The surface covered by this antibody Fv lay mainly along a helix near the C-terminus of its target, taking in the loops at either end and the tip of a neighbouring helix. The target was a response regulator receiver domain-containing protein from Rhodoblastus.

Target sequence: MSAICIIDDDCLIRLGIEMVLEDAGFRVRTFSSAAEFLQTGDFSDIDCILTDVEMPGGVTGLDLLAEMGGAAPACPIVVMTGKGEGSFRRAALALGARGYLEKPVPAPRLVAAVSDALRPAAPILAAE

Starting Fv: VH: QITLKESGPTLVKPTQTLTLTCTFSGFSHDPDPPDSSWIRQPPGKALEWLASIYFMDGKMYNPSLKSRLTVTKDTSKNQVVLTMTNMDPVDTATYYCARIFDAGLDYWGQGTLVTVSS VL: DIQMTQSPSSLSTSVGDRVTITCRASQDIDDYLAWYQQKPGKAPKLLIYDADNLQSGVASRFSGSGSGTDFTFTISSLQPEDVATYFCQQYNSLPLTFGQGTKLEIK

Co-folded model of the target and the binder:
């Protein structure tokens, strides 16, 4: 059972996403901030991260993406933004995000994005 | 070239279990069958979504049919299998498999007509 | 369940005419709507996704617009090969649901 980590400061959004992913058969861990997530120190049991971009506490989802990018085995990160925050999409993809979602995220789109992120990616060798 | 093909019985009796297989070709870069949905179309009626299956065995079912449906993968054969229990004449329909891409259904199989009759 | 209602049920018009088909959702589905073309005896083909994005390889005479509950599908200049049934489908909420279809014919 794949473990999905959800990072979002809004407790209702976290609960809603958790319910969708658990109903689809995934195991879920939740965090209210990127800083809280980073403090755990052990990410070995996480197969994918869904993170909000803008969160209180000084560490954004883009900061998290930059911090964890390029690791092998890479932990795929899907970025979520609020409505009207489309300007973050290009930056997220440039930092290696495996997906980009605009909140509120419909259940079918959410599960598809997680599935796509979990699939093995091509090696970075083509990026010389 | 990307193709999907449904296979299975074309005639089943009421109360029997239907098993349909979707075989994928042209998706050689993935270790699993593509994310896919099963959809049916009763004669003269709207399409009805049945189930979806995703990477690492993620699944979603139409709540009205969930107790009768099971969707599974056979990675070694690049196949997805739908099982529907307790078939009834109202389940007579053309059954399709289709690939999920970015939440849309971008490639569909040709469909297989399943008739449920005594 | 979100009910998808298409209008008209059928339409007969001439080659070269502009065709408009509407789809109404019973609840707000944002722009999470696709349009499909289904020719007799064949599987549906995806034309439009996310309400207004043309699928790769689809002719530019096809377009879509709308958000929320009211959506429009347009063929700018009808061609003989466009005779088909057209369906909308929402993917905002489970269960995924389809419109009943609009049958398009040539006079």

All structures and outcomes described here were computed predictions, plausible but not verified by experiment. Numbering is sequential along each chain, and binder residues are labelled heavy-chain or light-chain.

Trial 1 introduced heavy-chain Asp30Tyr/Tyr54Leu. The aspartate, in CDR-H1, had formed a salt bridge with target Arg119, and the tyrosine, in CDR-H2, had rested on target Val111, Ala112 and Ser115. The predicted outcome for target engagement was a large loss against the starting design. No reliable pose emerged. Removing either the charge or the broad ring could have been responsible.

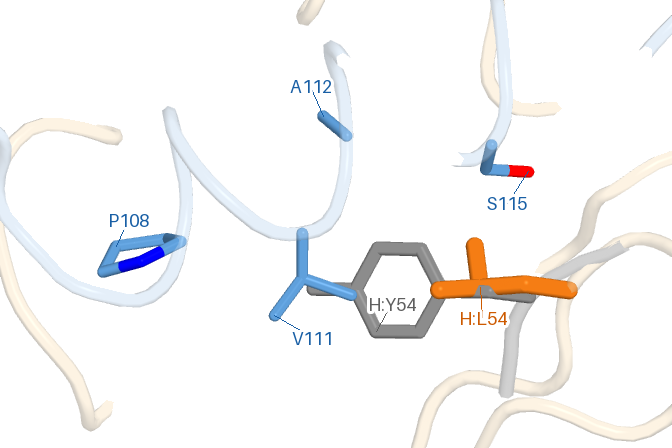
Heavy-chain Tyr54Leu beside target Pro108, Val111, Ala112 and Ser115, with the old side chain gray, the new one orange and target residues blue. In every panel, a dashed line is a polar contact in that particular model; the text counts only contacts that most of the models share.

Trial 2 made heavy-chain Gly58His in CDR-H2, where glycine had only grazed target Ala24 and Phe26. This substitution favored binding in the model and gave a new lead. Histidine packed against target Met1, Ser2 and Phe26, and hydrogen-bonded to Ser2 and the Ala24 backbone. It probably filled vacant space while pairing with nearby polar groups. Elsewhere, heavy-chain Asp32 gained a salt bridge and a backbone hydrogen bond to target Arg119.

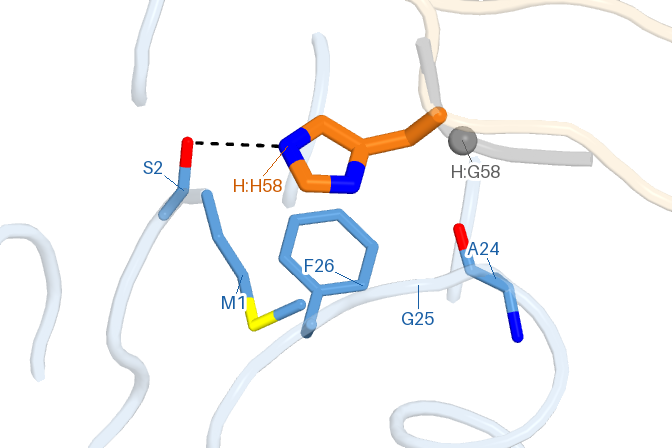
Heavy-chain Gly58His with target Met1, Ser2, Ala24 and Phe26.

Trial 3 tested heavy-chain Phe55Val in the same loop. Phenylalanine had lain against target Ser115, Leu118, Arg119 and Pro120, with a backbone hydrogen bond to Ser115. The prediction: a better binder, which became the current lead. Valine kept all these contacts except Pro120. Heavy-chain Ala103 settled onto target Pro108 and Arg109, although heavy-chain Asp32 lost its salt bridge. A compact nonpolar side chain may have let the loops seat more comfortably.

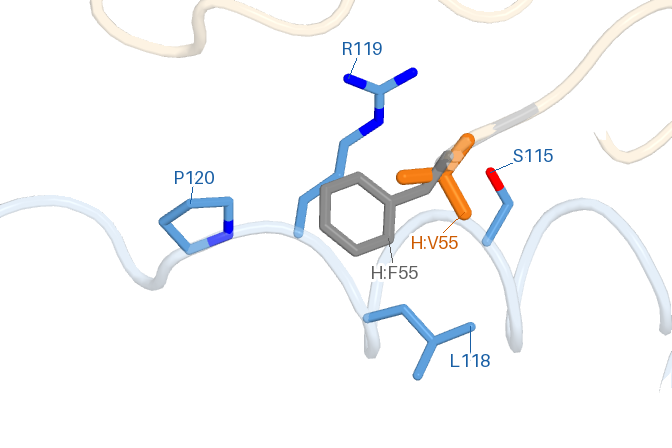
Heavy-chain Phe55Val with target Ser115, Leu118, Arg119 and Pro120.

Trial 4 combined heavy-chain Asp32Ser/Met60Trp. The aspartate had made a backbone hydrogen bond to target Arg119, and the methionine had touched target Asp23 and Ala24. The pair appeared highly detrimental to predicted binding. Serine still hydrogen-bonded to Arg119, and tryptophan reached target Val20, Ala24, Ala107, Pro108 and Val111, but heavy-chain His58 lost its hydrogen bond to target Ser2. The bulky indole may have disturbed CDR-H2, though neither substitution was tested alone.

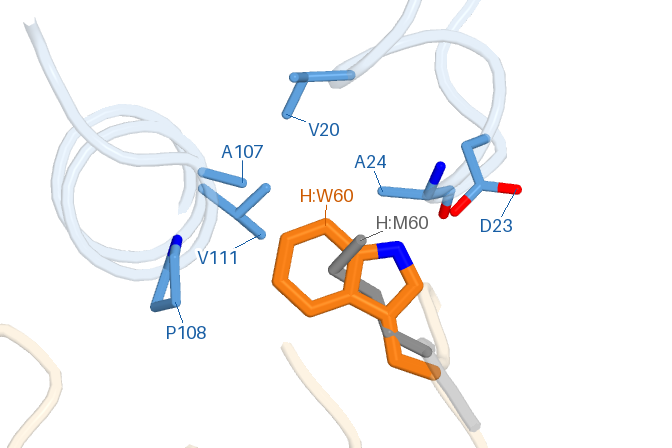
Heavy-chain Met60Trp with target Val20, Asp23, Ala24, Ala107, Pro108 and Val111.

Trial 5 brought heavy-chain His58Met/Ile100Phe. Histidine had hydrogen-bonded to target Ser2 and Ala24 and leaned on Phe26, while the CDR-H3 isoleucine had brushed target Ala112. The substitutions seemed to hurt modelled binding badly. Methionine packed against target Met1, Ala24, Gly25 and Phe26 without those hydrogen bonds, phenylalanine found no lasting partner, and heavy-chain Ala103 lost its packing. Missing polar contacts and a disturbed CDR-H3 were both plausible causes.

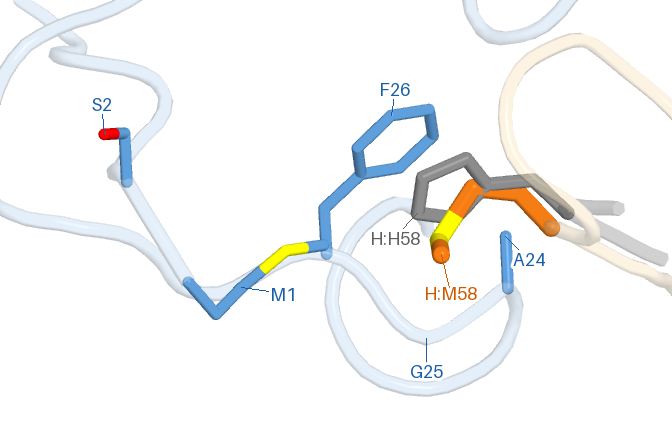
Heavy-chain His58Met with target Met1, Ser2, Ala24, Gly25 and Phe26.

Trial 6 tested heavy-chain Val55Gln/Ala103Val. The original valine had contacted target Ser115, Leu118 and Arg119, and the alanine target Pro108 and Arg109. When introduced into the current lead, the pair severely impaired predicted binding. The Fv could not be placed with confidence, leaving no contacts to explain the result.

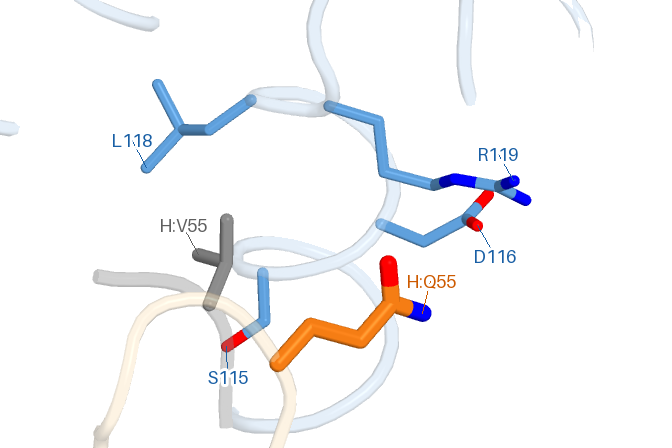
Heavy-chain Val55Gln with target Ser115, Asp116, Leu118 and Arg119.

Trial 7 made heavy-chain Val55His alone, again replacing the valine against target Ser115, Leu118 and Arg119. The computed outcome for engagement was a large loss. Yet histidine retained those contacts and added a hydrogen bond to the target Leu118 backbone, so contacts did not explain it. Since valine had also outperformed phenylalanine, the site perhaps disliked bulk, and polar bulk especially.

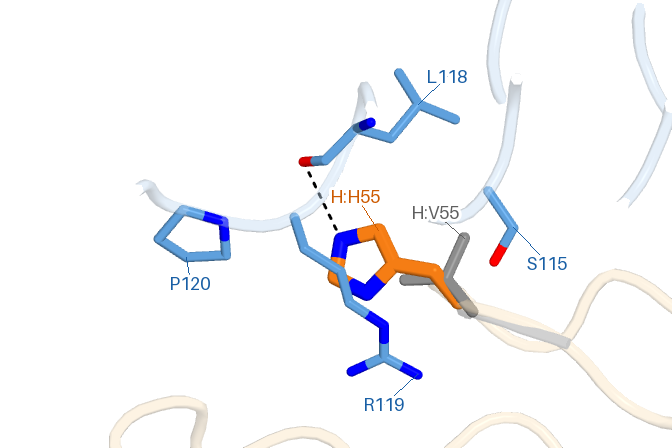
Heavy-chain Val55His with target Ser115, Leu118, Arg119 and Pro120.

Trial 8 introduced light-chain Tyr91Phe/Leu96Tyr in CDR-L3. The original tyrosine had skimmed target Pro106, Pro108 and Arg109, and leucine had rested on Pro108. These substitutions strongly disfavored binding in the model. Neither new residue held a steady contact and the pose shifted, separating heavy-chain Asp102 from its salt-bridge partner, target Arg109, and heavy-chain Tyr54 from target Ala112. The space occupied by leucine may have been too small for tyrosine, although that change was not isolated.

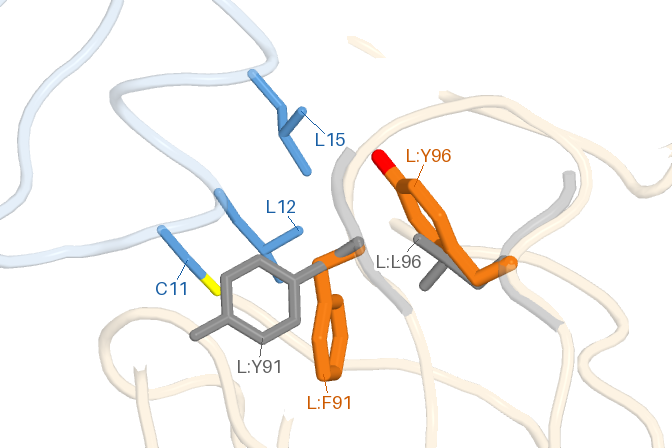
Light-chain Tyr91Phe/Leu96Tyr with target Cys11, Leu12 and Leu15, the old binder overlaid on the new pose.

Trial 9 made heavy-chain Asp30Ser. Aspartate had packed against target Arg119 and Pro120 and formed a salt bridge with the arginine. The prediction: a worse binder. Serine scarcely reached Arg119, suggesting that a short, neutral hydroxyl could not replace a carboxylate opposite this positive charge.

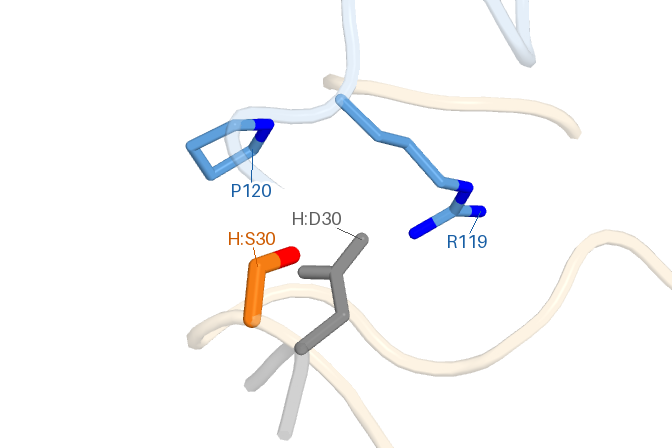
Heavy-chain Asp30Ser with target Arg119 and Pro120.

Trial 10 paired heavy-chain Pro33Glu/light-chain Tyr91Phe. The proline backbone had hydrogen-bonded to target Arg119, and the tyrosine had lightly touched target Pro106, Pro108 and Arg109. The pair appeared very detrimental to computed binding. Phenylalanine packed against Pro108 and heavy-chain Met56 gained contacts, but glutamate hardly met Arg119. Heavy-chain Asp30 lost its salt bridge, and heavy-chain Asp32 and Asp35 lost hydrogen bonds to target Arg119 and Ser115, respectively. Proline's rigidity may have organised CDR-H1, though the light-chain change could also have contributed.

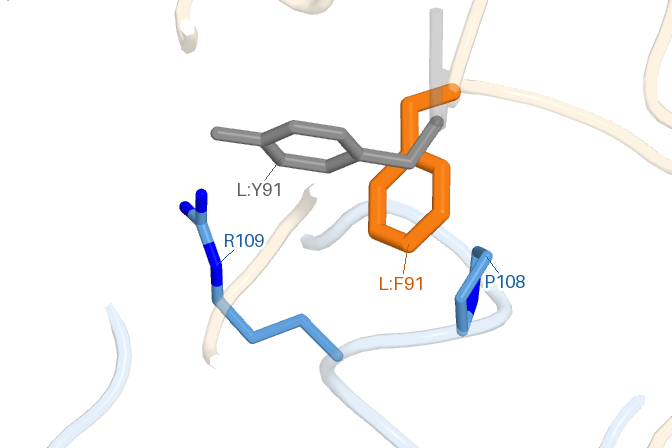
Light-chain Tyr91Phe with target Pro108 and Arg109.

Trial 11 paired heavy-chain Met56Arg/light-chain Leu94Phe. Methionine had made glancing contact with target Ser2 and Leu118, and leucine had sat on target Pro108. The combination seemed to help predicted binding and became the current lead. Arginine formed a salt bridge with target Asp47, packed against Leu118 and hydrogen-bonded to its backbone, while phenylalanine covered target Ala107 and Pro108. The gain could have come from charge pairing, wider nonpolar contact or both.

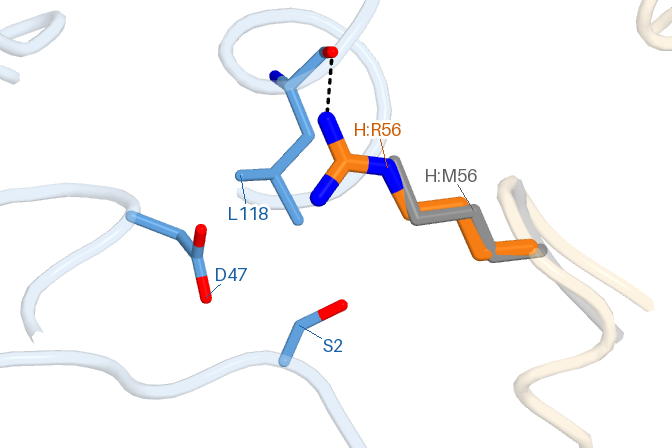
Heavy-chain Met56Arg with target Ser2, Asp47 and Leu118.

Trial 12 tested heavy-chain Ala103Ile in CDR-H3, where alanine had touched target Pro108 and Arg109. When introduced, it had essentially no effect on modelled binding and was not kept. Isoleucine contacted only Arg109, so its extra bulk apparently added nothing useful.

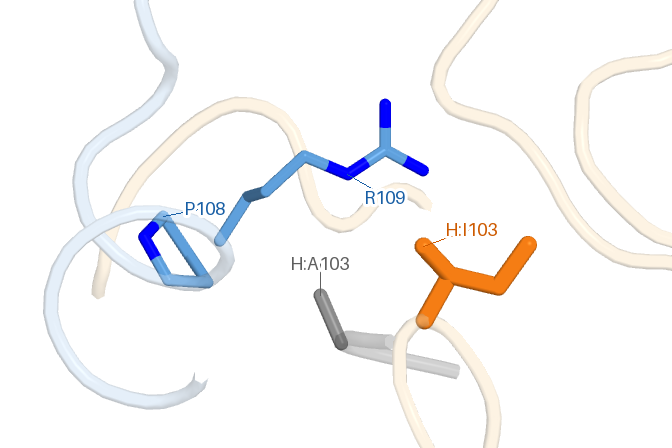
Heavy-chain Ala103Ile with target Pro108 and Arg109.

Trial 13 made light-chain Ser93Leu, replacing a serine that had just brushed target Pro108. The predicted outcome for engagement was no appreciable change, and the current lead stood. Leucine made equally faint contact, probably because the position lay at the rim of the interface.

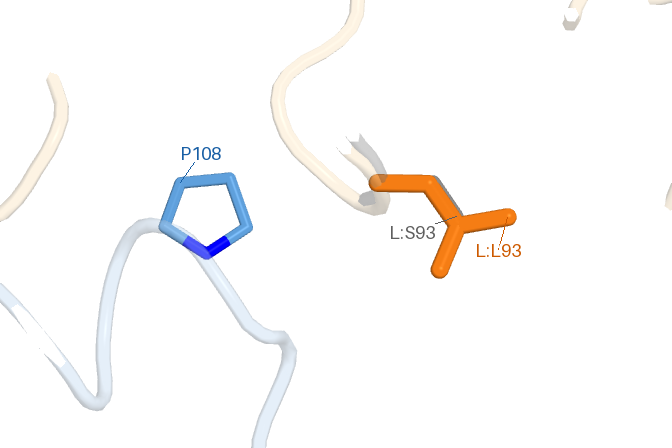
Light-chain Ser93Leu with target Pro108.

Trial 14 combined heavy-chain His29Asp/light-chain Phe94Tyr. Histidine had rested on target Ala122, and phenylalanine on target Ala107 and Pro108. The pair had a roughly neutral influence on predicted binding and was not carried forward. Aspartate made no stable contact, while tyrosine preserved the ring's packing. The Ala122 contact was probably dispensable, unless the two effects cancelled.

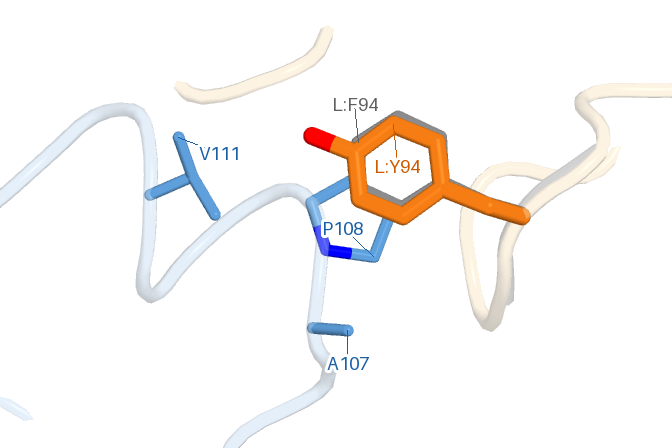
Light-chain Phe94Tyr with target Ala107, Pro108 and Val111.

The best design overall came from trial 11. It carried heavy-chain Phe55Val/Met56Arg/Gly58His and light-chain Leu94Phe, and was predicted to bind far better than the starting Fv.

Final sequence: VH: QITLKESGPTLVKPTQTLTLTCTFSGFSHDPDPPDSSWIRQPPGKALEWLASIYVRDHKMYNPSLKSRLTVTKDTSKNQVVLTMTNMDPVDTATYYCARIFDAGLDYWGQGTLVTVSS VL: DIQMTQSPSSLSTSVGDRVTITCRASQDIDDYLAWYQQKPGKAPKLLIYDADNLQSGVASRFSGSGSGTDFTFTISSLQPEDVATYFCQQYNSFPLTFGQGTKLEIK

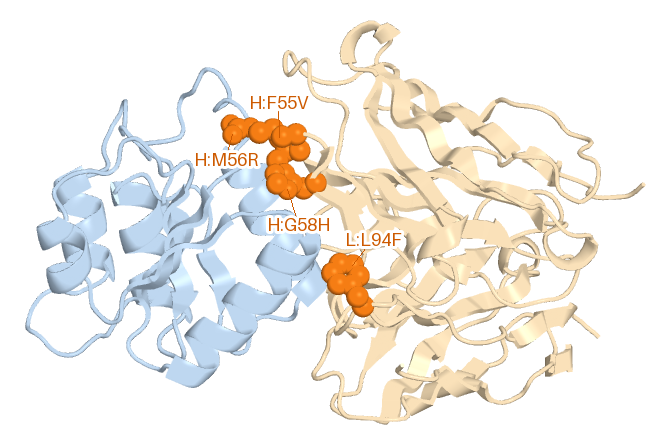
The final complex, with the target pale blue, the binder pale orange and side chains that differ from the start as orange spheres.

Overall, the predictions favored acidic partners for the target's Arg119 and Arg109. Heavy-chain Asp30 and Asp35 met the former, supported by the backbone at heavy-chain Asp32 and Pro33, while heavy-chain Asp102 and light-chain Asp50 met the latter. Along the helix, the favored design had an aromatic ring at heavy-chain position 54 and a compact nonpolar residue at 55, with heavy-chain Ala103 and light-chain Leu96 and Phe94 around target Pro108. A hydrogen-bonding histidine suited heavy-chain position 58, and arginine at heavy-chain 56, facing target Asp47, was favored together with the ring at light-chain 94.

The predictions argued against removing the charge at heavy-chain 30 or placing large or polar residues at heavy-chain 55. Less certainly, because the evidence came from paired substitutions, they discouraged replacing heavy-chain Pro33, Tyr54 or His58, and adding aromatic bulk at heavy-chain 60 and 100 or light-chain 96.